# Stepwise changes to a minibinder against BetI

The target was the HTH-type transcriptional regulator BetI from Mycobacteriales.

Target sequence: MSLSPHGADETSEAAGSGRSGRRPGQSGTREAILDAARARFAEVGFDKASIRSIASTAGVDPALVHHYFGTKQELLTAVVDLPVDTDLIRAHIAAAPVDQLGETIVRTVVGVWDSPVGASAIAAFRAILGGGDAGLVRSFVLEVILKDVRHRVDSPPGAGGTRVALAVAQMGGVLMARKIIGIEPIVSMSAEELGRLVGPSLQRYLTGDLDLPPS

Starting binder sequence: SDEDIDELIEAVKKQFEKKEKEYQKELKKVDDDGGGSSSSARSFVLFKMFMHFMMIQFVAVLFIISHSNN

Computed backbone of the complex, before any changes:
């Protein structure tokens, strides 16, 4: 495996050419809102940064913030710009039968969280819980990232939201038990064994027949 | 196969390791700049770091699902 850290530098440096002076009027207003949001999120965190305070800092009406960016969560997505090298990840994806999706996902996710980068992510998450931004983390993951997964598992039409919510609850519970709370035997099981035991449940949520509870 | 899953895990790991080093430098700068608002700035860097990890992991999940449909 040969990896070169060449793409990330250009992403960081592009911000230098996108300053407020390049697009007066409407474009300048959008950039002013982004700059204000970046500053407020860094200063007080997401939960304490209000659309009204961001709008005030940018010199615009709060309705205009909603016009350009929608929700506060959507504005955060535009501010943080989290690039992913999708070609690198795609190059390592092997085809899996549809009936083995659950097992494959469990093994991959648990394996990533068991690795040293997972330990770093857990440490960051614990610190975030102390800062009050845990709800934002859940909302961003559920509403931004999982939108595409909902479309992929939306069979019958309309089921995708429930399927994803159940799959996330299952994986979140396993990871919480294994990595944060320390519940045996979940801590001691191999990722392979978890894949075999939890995978069929995840599979049912993603592709199986759902028996929806009464609302 | 087991080898395919291990290679995917390694790809996720390597992509995040590069960014983790950048975030750690940003954290050190925030800590060195000290002051009353440093805990909020530190929390925002940690938020970006965690969200980047989650984004990379979920891209991998999306591709696992997408490959099964081809």

All structures and binding effects were predicted by computation, not measured.

## 1. H to W at position 67

The first step examined H to W at position 67, in the binder's second helix, where histidine rested on target I93. Predicted binding was diminished, and the starting sequence remained the working design.

Tryptophan kept target I93 and reached A94 and A95, while the contact with target L101 passed from binder S68 to I65. The larger ring may have shifted the helix end unfavorably.

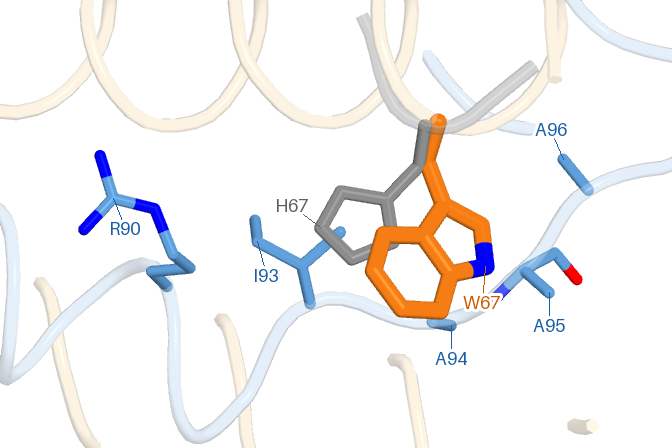
H to W at position 67, with the old side chain gray, the new one orange, and target R90, I93, A94, A95 and A96 blue. In every panel, a dashed line is a polar contact in that particular model; only those that persist from model to model count as bonds in the text.

## 2. F to Y at position 50

F to Y at position 50 added a hydroxyl to a second-helix ring lying among target W113, A121, F125 and I128. Judged against the working design, the variant's predicted hold was looser, so F50 stayed.

Tyrosine retained those neighbors and added target V137. Burying a hydroxyl in such nonpolar surroundings probably cost more than the extra packing returned.

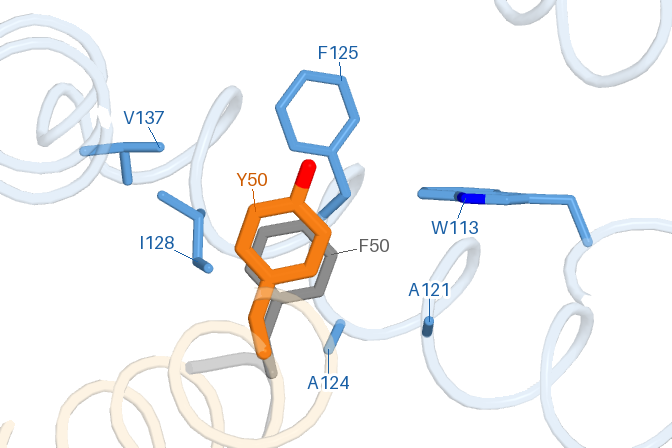
F to Y at position 50, among target W113, A121, F125, I128 and V137.

## 3. Positions 14, 15 and 47

This step combined K to M at position 14, Q to W at position 15 and F to L at position 47. In the first helix, K14 had no lasting target contact, while Q15 touched target V84 and D85 and hydrogen-bonded to the D85 backbone. In the second, F47 met target L136 and V137. The set was expected to weaken binding greatly and was dropped.

The variant could not be placed reliably on the target. Losing the glutamine's hydrogen bond or the aromatic packing could have contributed, but no change was isolated.

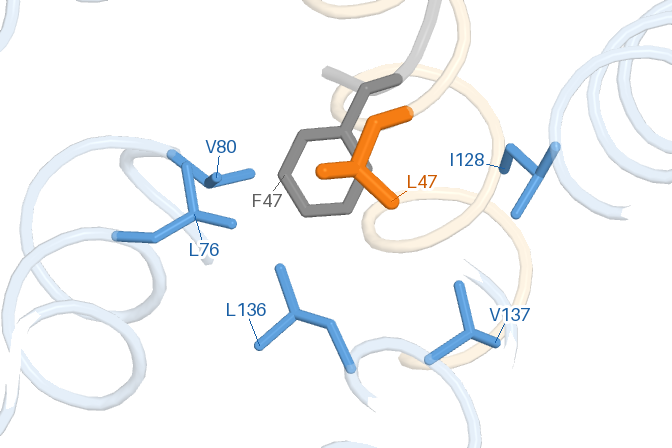
F to L at position 47, with target L76, V80, I128, L136 and V137.

## 4. K to A at position 13

K to A at position 13 shortened a first-helix side chain that lay against target V117. When introduced into the binder, it improved predicted binding and was carried forward.

Alanine only grazed target S115 and V117, and binder L8 gained contact with target H92. A likely reading was that alanine favored the helix and spared the cost of confining a flexible, charged lysine.

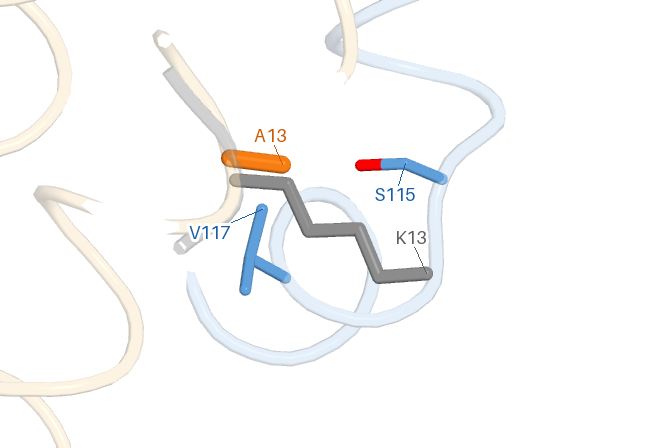
K to A at position 13, beside target S115 and V117.

## 5. F to V at position 63

F to V at position 63 replaced a second-helix ring that spanned target T86, I89, R90 and I93. With this change, the modelled association seemed to deteriorate, and F63 was retained.

Valine kept all but target T86. Binder I64 picked up target I93, but binder L8 lost target H92 and binder I65 lost target V153. Those wider shifts, or valine's modest helix propensity, may have mattered more than its smaller size.

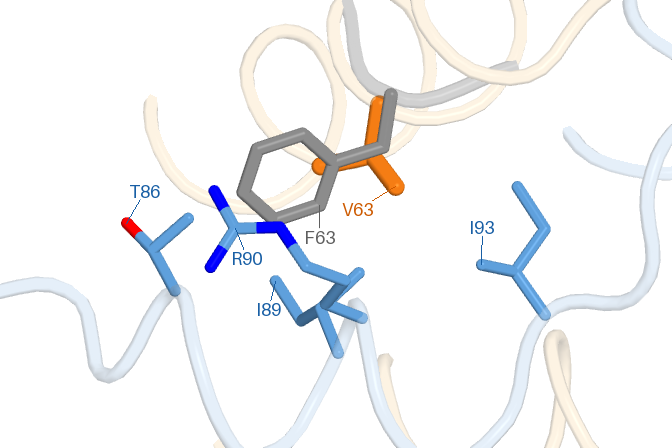
F to V at position 63, with target T86, I89, R90 and I93.

## 6. Positions 6, 23 and 63

Here D to L at position 6, Y to W at position 23 and F to Y at position 63 were examined together. First-helix D6 and Y23 only brushed target R107 and L82, respectively, while F63 covered target T86, I89, R90 and I93. Predicted binding was sharply diminished, and none was kept.

No dependable bound arrangement emerged, so contacts could not explain the loss or assign it to one change.

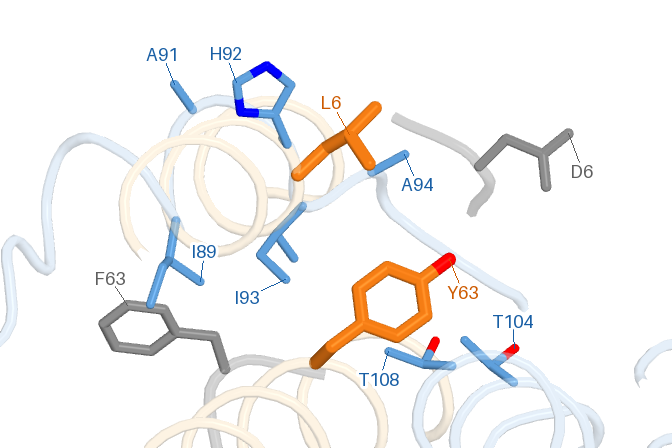
F to Y at position 63 and D to L at position 6, overlaid on the earlier design's pose, with target I89, H92, I93, T104 and T108.

## 7. F to V at position 58

F to V at position 58 reduced a second-helix side chain facing target I145 and L146. The variant's computed hold was firmer than that of the working design, which it replaced.

Valine reached both of the same residues. Binder M51 and M55 gained packing against target L82, and binder Q57 moved from target V109 to V112, while binder M49 and I64 lost target S120 and T108, respectively. The ring may have been too bulky, with valine letting the helix settle better.

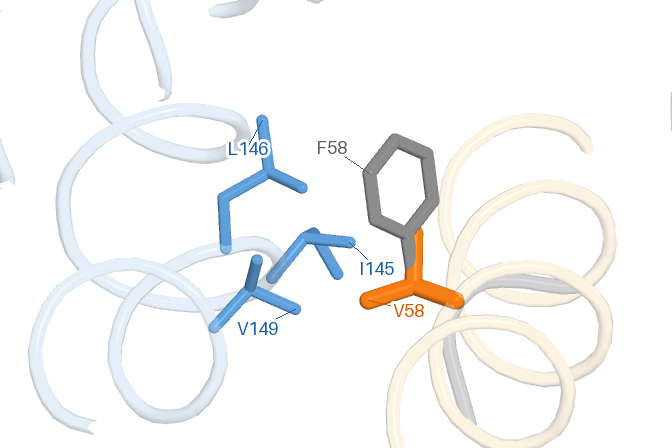
F to V at position 58, facing target I145, L146 and V149.

## 8. Positions 57, 62 and 64

The second helix received Q to N at position 57, L to D at position 62 and I to L at position 64. Q57 had touched target V112 and hydrogen-bonded to W113; L62 had met target D148, V149 and R152; I64 had met target I93, L101, T104 and I105. The combination was expected to leave binding about as it was and was not adopted.

The shorter N57 lost the hydrogen bond and L64 lost target L101, while D62 formed a salt bridge with target R152. Gains and losses may have cancelled.

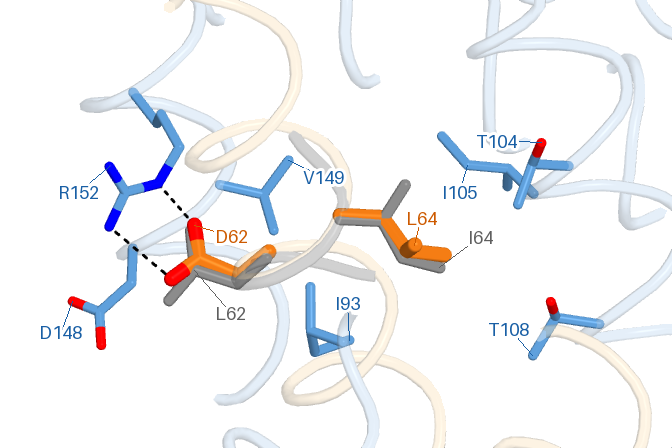
I to L at position 64 and L to D at position 62, with target I93, T104, I105, D148, V149 and R152.

## 9. S to A at position 68

S to A at position 68 removed a hydroxyl near the binder's C terminus, where serine touched target L101. It had no appreciable effect on predicted binding, and the working design stood.

Alanine contacted target V98 as well as L101. It suited these nonpolar neighbors, but apparently added too little to matter alone.

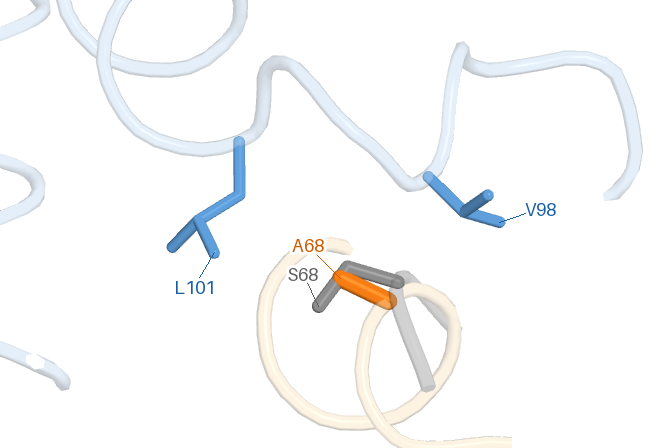
S to A at position 68, beside target V98 and L101.

## 10. F to A at position 63

F to A at position 63 removed the ring lying across target T86, I89, R90 and I93. The modelled association seemed to hold, and the change was not taken forward.

Alanine kept only target I93, while binder V59 picked up target T86. The ring thus appeared dispensable here. Alanine's better helix propensity might explain the contrast with valine in step 5, although the working design had also acquired V58 since then.

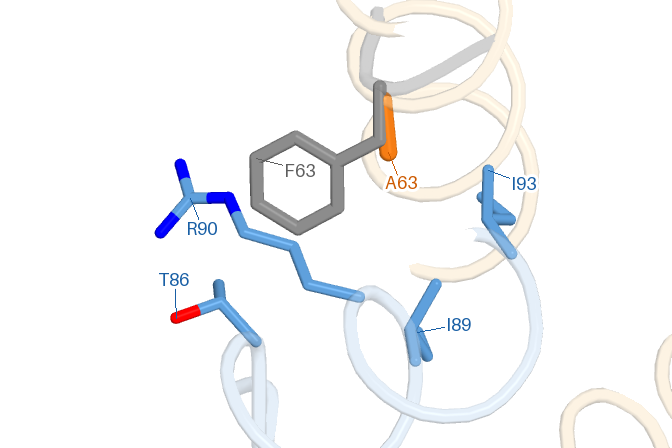
F to A at position 63, with target T86, I89, R90 and I93.

## 11. H to S at position 52

This step examined H to S at position 52, midway along the second helix. Histidine had nestled against target L82 and P83 and hydrogen-bonded to the P83 backbone. Predicted binding was greatly diminished, so H52 stayed.

The variant's placement was too uncertain to read contacts from. Serine was probably too short to supply either the packing or the hydrogen bond to this target loop.

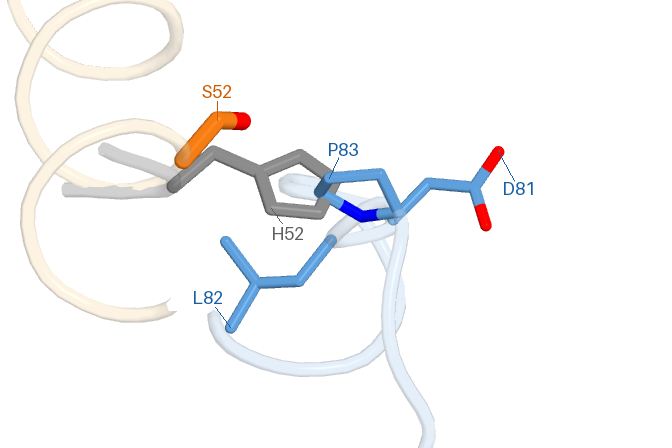
H to S at position 52, beside target D81, L82 and P83.

## 12. Positions 19, 66 and 68

K to H at position 19 came with S to D at position 66 and S to A at position 68. First-helix K19 had no persistent partner, S66 hydrogen-bonded to target R152, and S68 touched target L101. Compared with the working design, the variant's predicted hold was firmer, and all three changes were carried forward.

D66 formed a salt bridge with target R152, H19 lightly touched target P83, and A68 met target V98 and L101. The charge pair was a plausible contributor, and A68 alone had been neutral, but the effects of D66 and H19 were not separated.

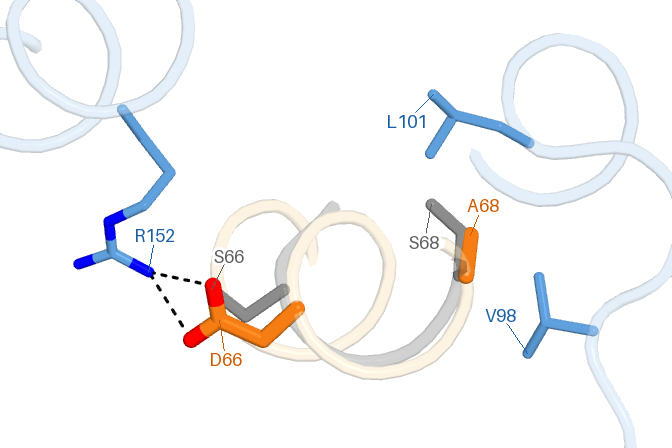
S to A at position 68 and S to D at position 66, with target V98, L101 and R152.

## 13. Positions 52, 54 and 68

This step joined H to T at position 52, M to Y at position 54 and A to Y at position 68. H52 had engaged target L82 and P83, M54 target V141 and I145, and A68 target V98 and L101. The set was expected to weaken binding and was discarded.

T52 still touched target P83 but lost L82 and the backbone hydrogen bond. The tyrosines kept the earlier contacts, with Y54 adding target L146 and Y68 hydrogen-bonding to target Q203. Binder H19 also bonded to the target P83 backbone. In light of step 11, losing H52 may have outweighed these additions, though either tyrosine could also have hurt.

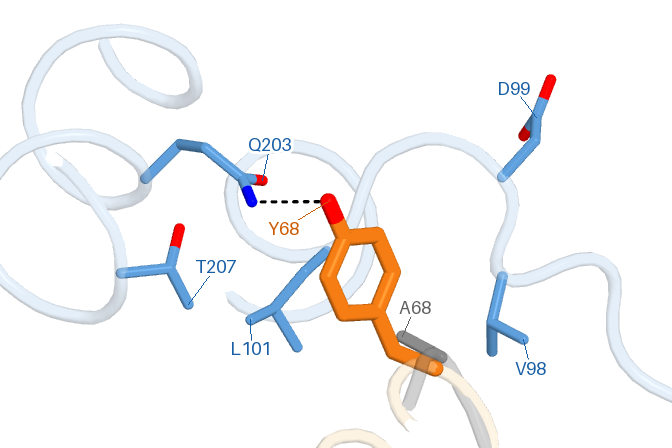
A to Y at position 68, with target V98, D99, L101, Q203 and T207.

## 14. E to Y at position 20

E to Y at position 20 replaced a first-helix glutamate that touched target V117 and S120 and hydrogen-bonded to the latter. Once introduced, it made little difference to predicted binding, and E20 remained.

Tyrosine reproduced both the packing and the hydrogen bond, although binder F50 lost target I128. The negative charge therefore seemed unnecessary.

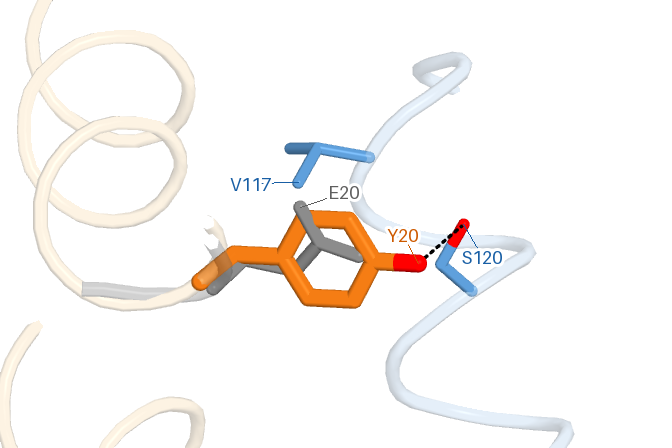
E to Y at position 20, beside target V117 and S120.

## 15. Positions 52, 56 and 66

H to F at position 52 was combined with I to V at position 56 and D to W at position 66. H52 had held target L82 and P83, I56 had touched target V84, and D66 had paired with target R152. With these changes, the modelled association seemed to deteriorate severely, and the working design stood.

F52 lay against target L82, P83 and V84 without the hydrogen bond, and V56 kept target V84. W66 touched target R152 without a salt bridge, and binder D6 lost its bridge to target R107. Nonpolar packing apparently could not replace the polar links, although no single change could be blamed.

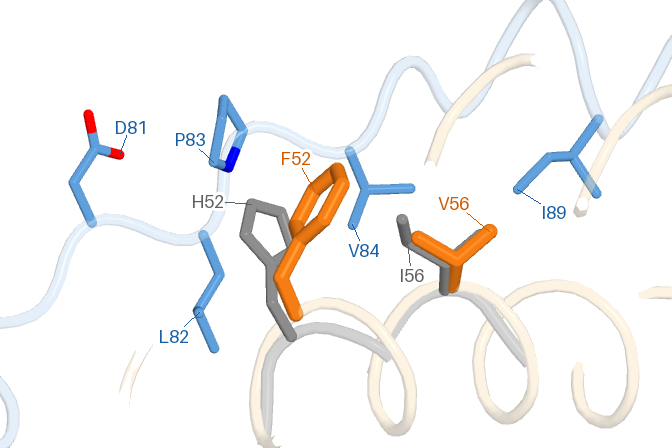
H to F at position 52 and I to V at position 56, with target D81, L82, P83, V84 and I89.

## 16. D to G at position 2

Here D to G at position 2 was examined. At the start of the first helix, aspartate had formed a salt bridge and a backbone hydrogen bond with target R107, while sitting near the like-charged target E192. Predicted binding was essentially unaffected, and D2 was kept.

Glycine preserved only the backbone hydrogen bond. Relief from repulsion may have offset the lost attraction.

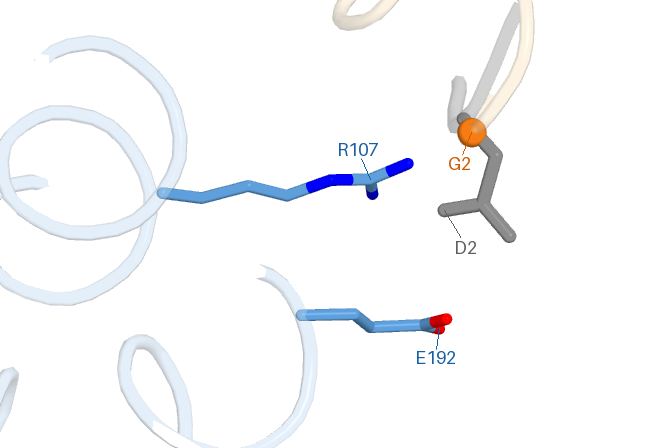
D to G at position 2, with target R107 and E192.

## The resulting design

The best design came from step 12 and was predicted to bind far better than the start. It carried K to A at position 13, K to H at position 19, F to V at position 58, S to D at position 66 and S to A at position 68.

Final binder sequence: SDEDIDELIEAVAKQFEKHEKEYQKELKKVDDDGGGSSSSARSFVLFKMFMHFMMIQVVAVLFIIDHANN

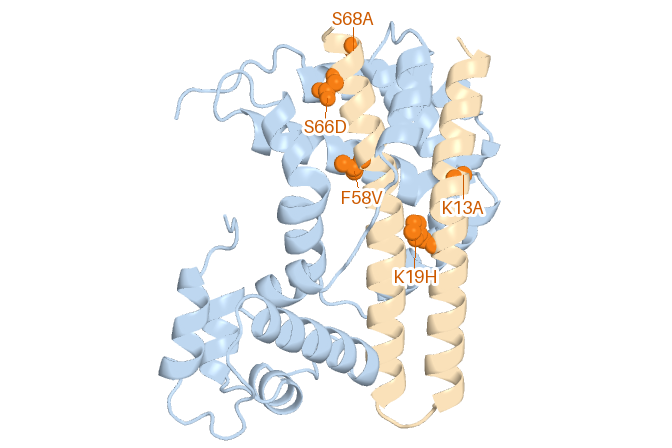
The whole final complex, with the target pale blue, the binder pale orange and side chains that differ from the start as orange spheres.

## What the predictions favored

The predictions favored a largely nonpolar second helix. Binder F44, F47, F50 and F53 met hydrophobic target residues including F41, L136, F125 and W113, while binder M51, M54 and M55 gathered around target I145. From the first helix, L8, I9 and V12 covered target I93, T108 and V112. Most of these roles were inferred from contacts alone. Single changes favored phenylalanine over tyrosine at position 50, compact valine at 58, alanine at 13 and histidine over tryptophan at 67.

Among polar positions, the clearest preference was for histidine at 52, which both packed against the target loop and bonded to its P83 backbone; every variant lacking it fared worse. An acid at 66 facing target R152, and glutamines at 15 and 57 bonding to target D85 and W113, also featured in the best design, though they were varied only in combinations. Positions 2, 20, 63 and 68 tolerated glycine, tyrosine, alanine and alanine, respectively.

The predictions argued against valine at 63, a hydroxyl in the pocket around binder F50, and trading well-placed polar links for bulk. Larger side chains often touched more of BetI without improving predicted binding.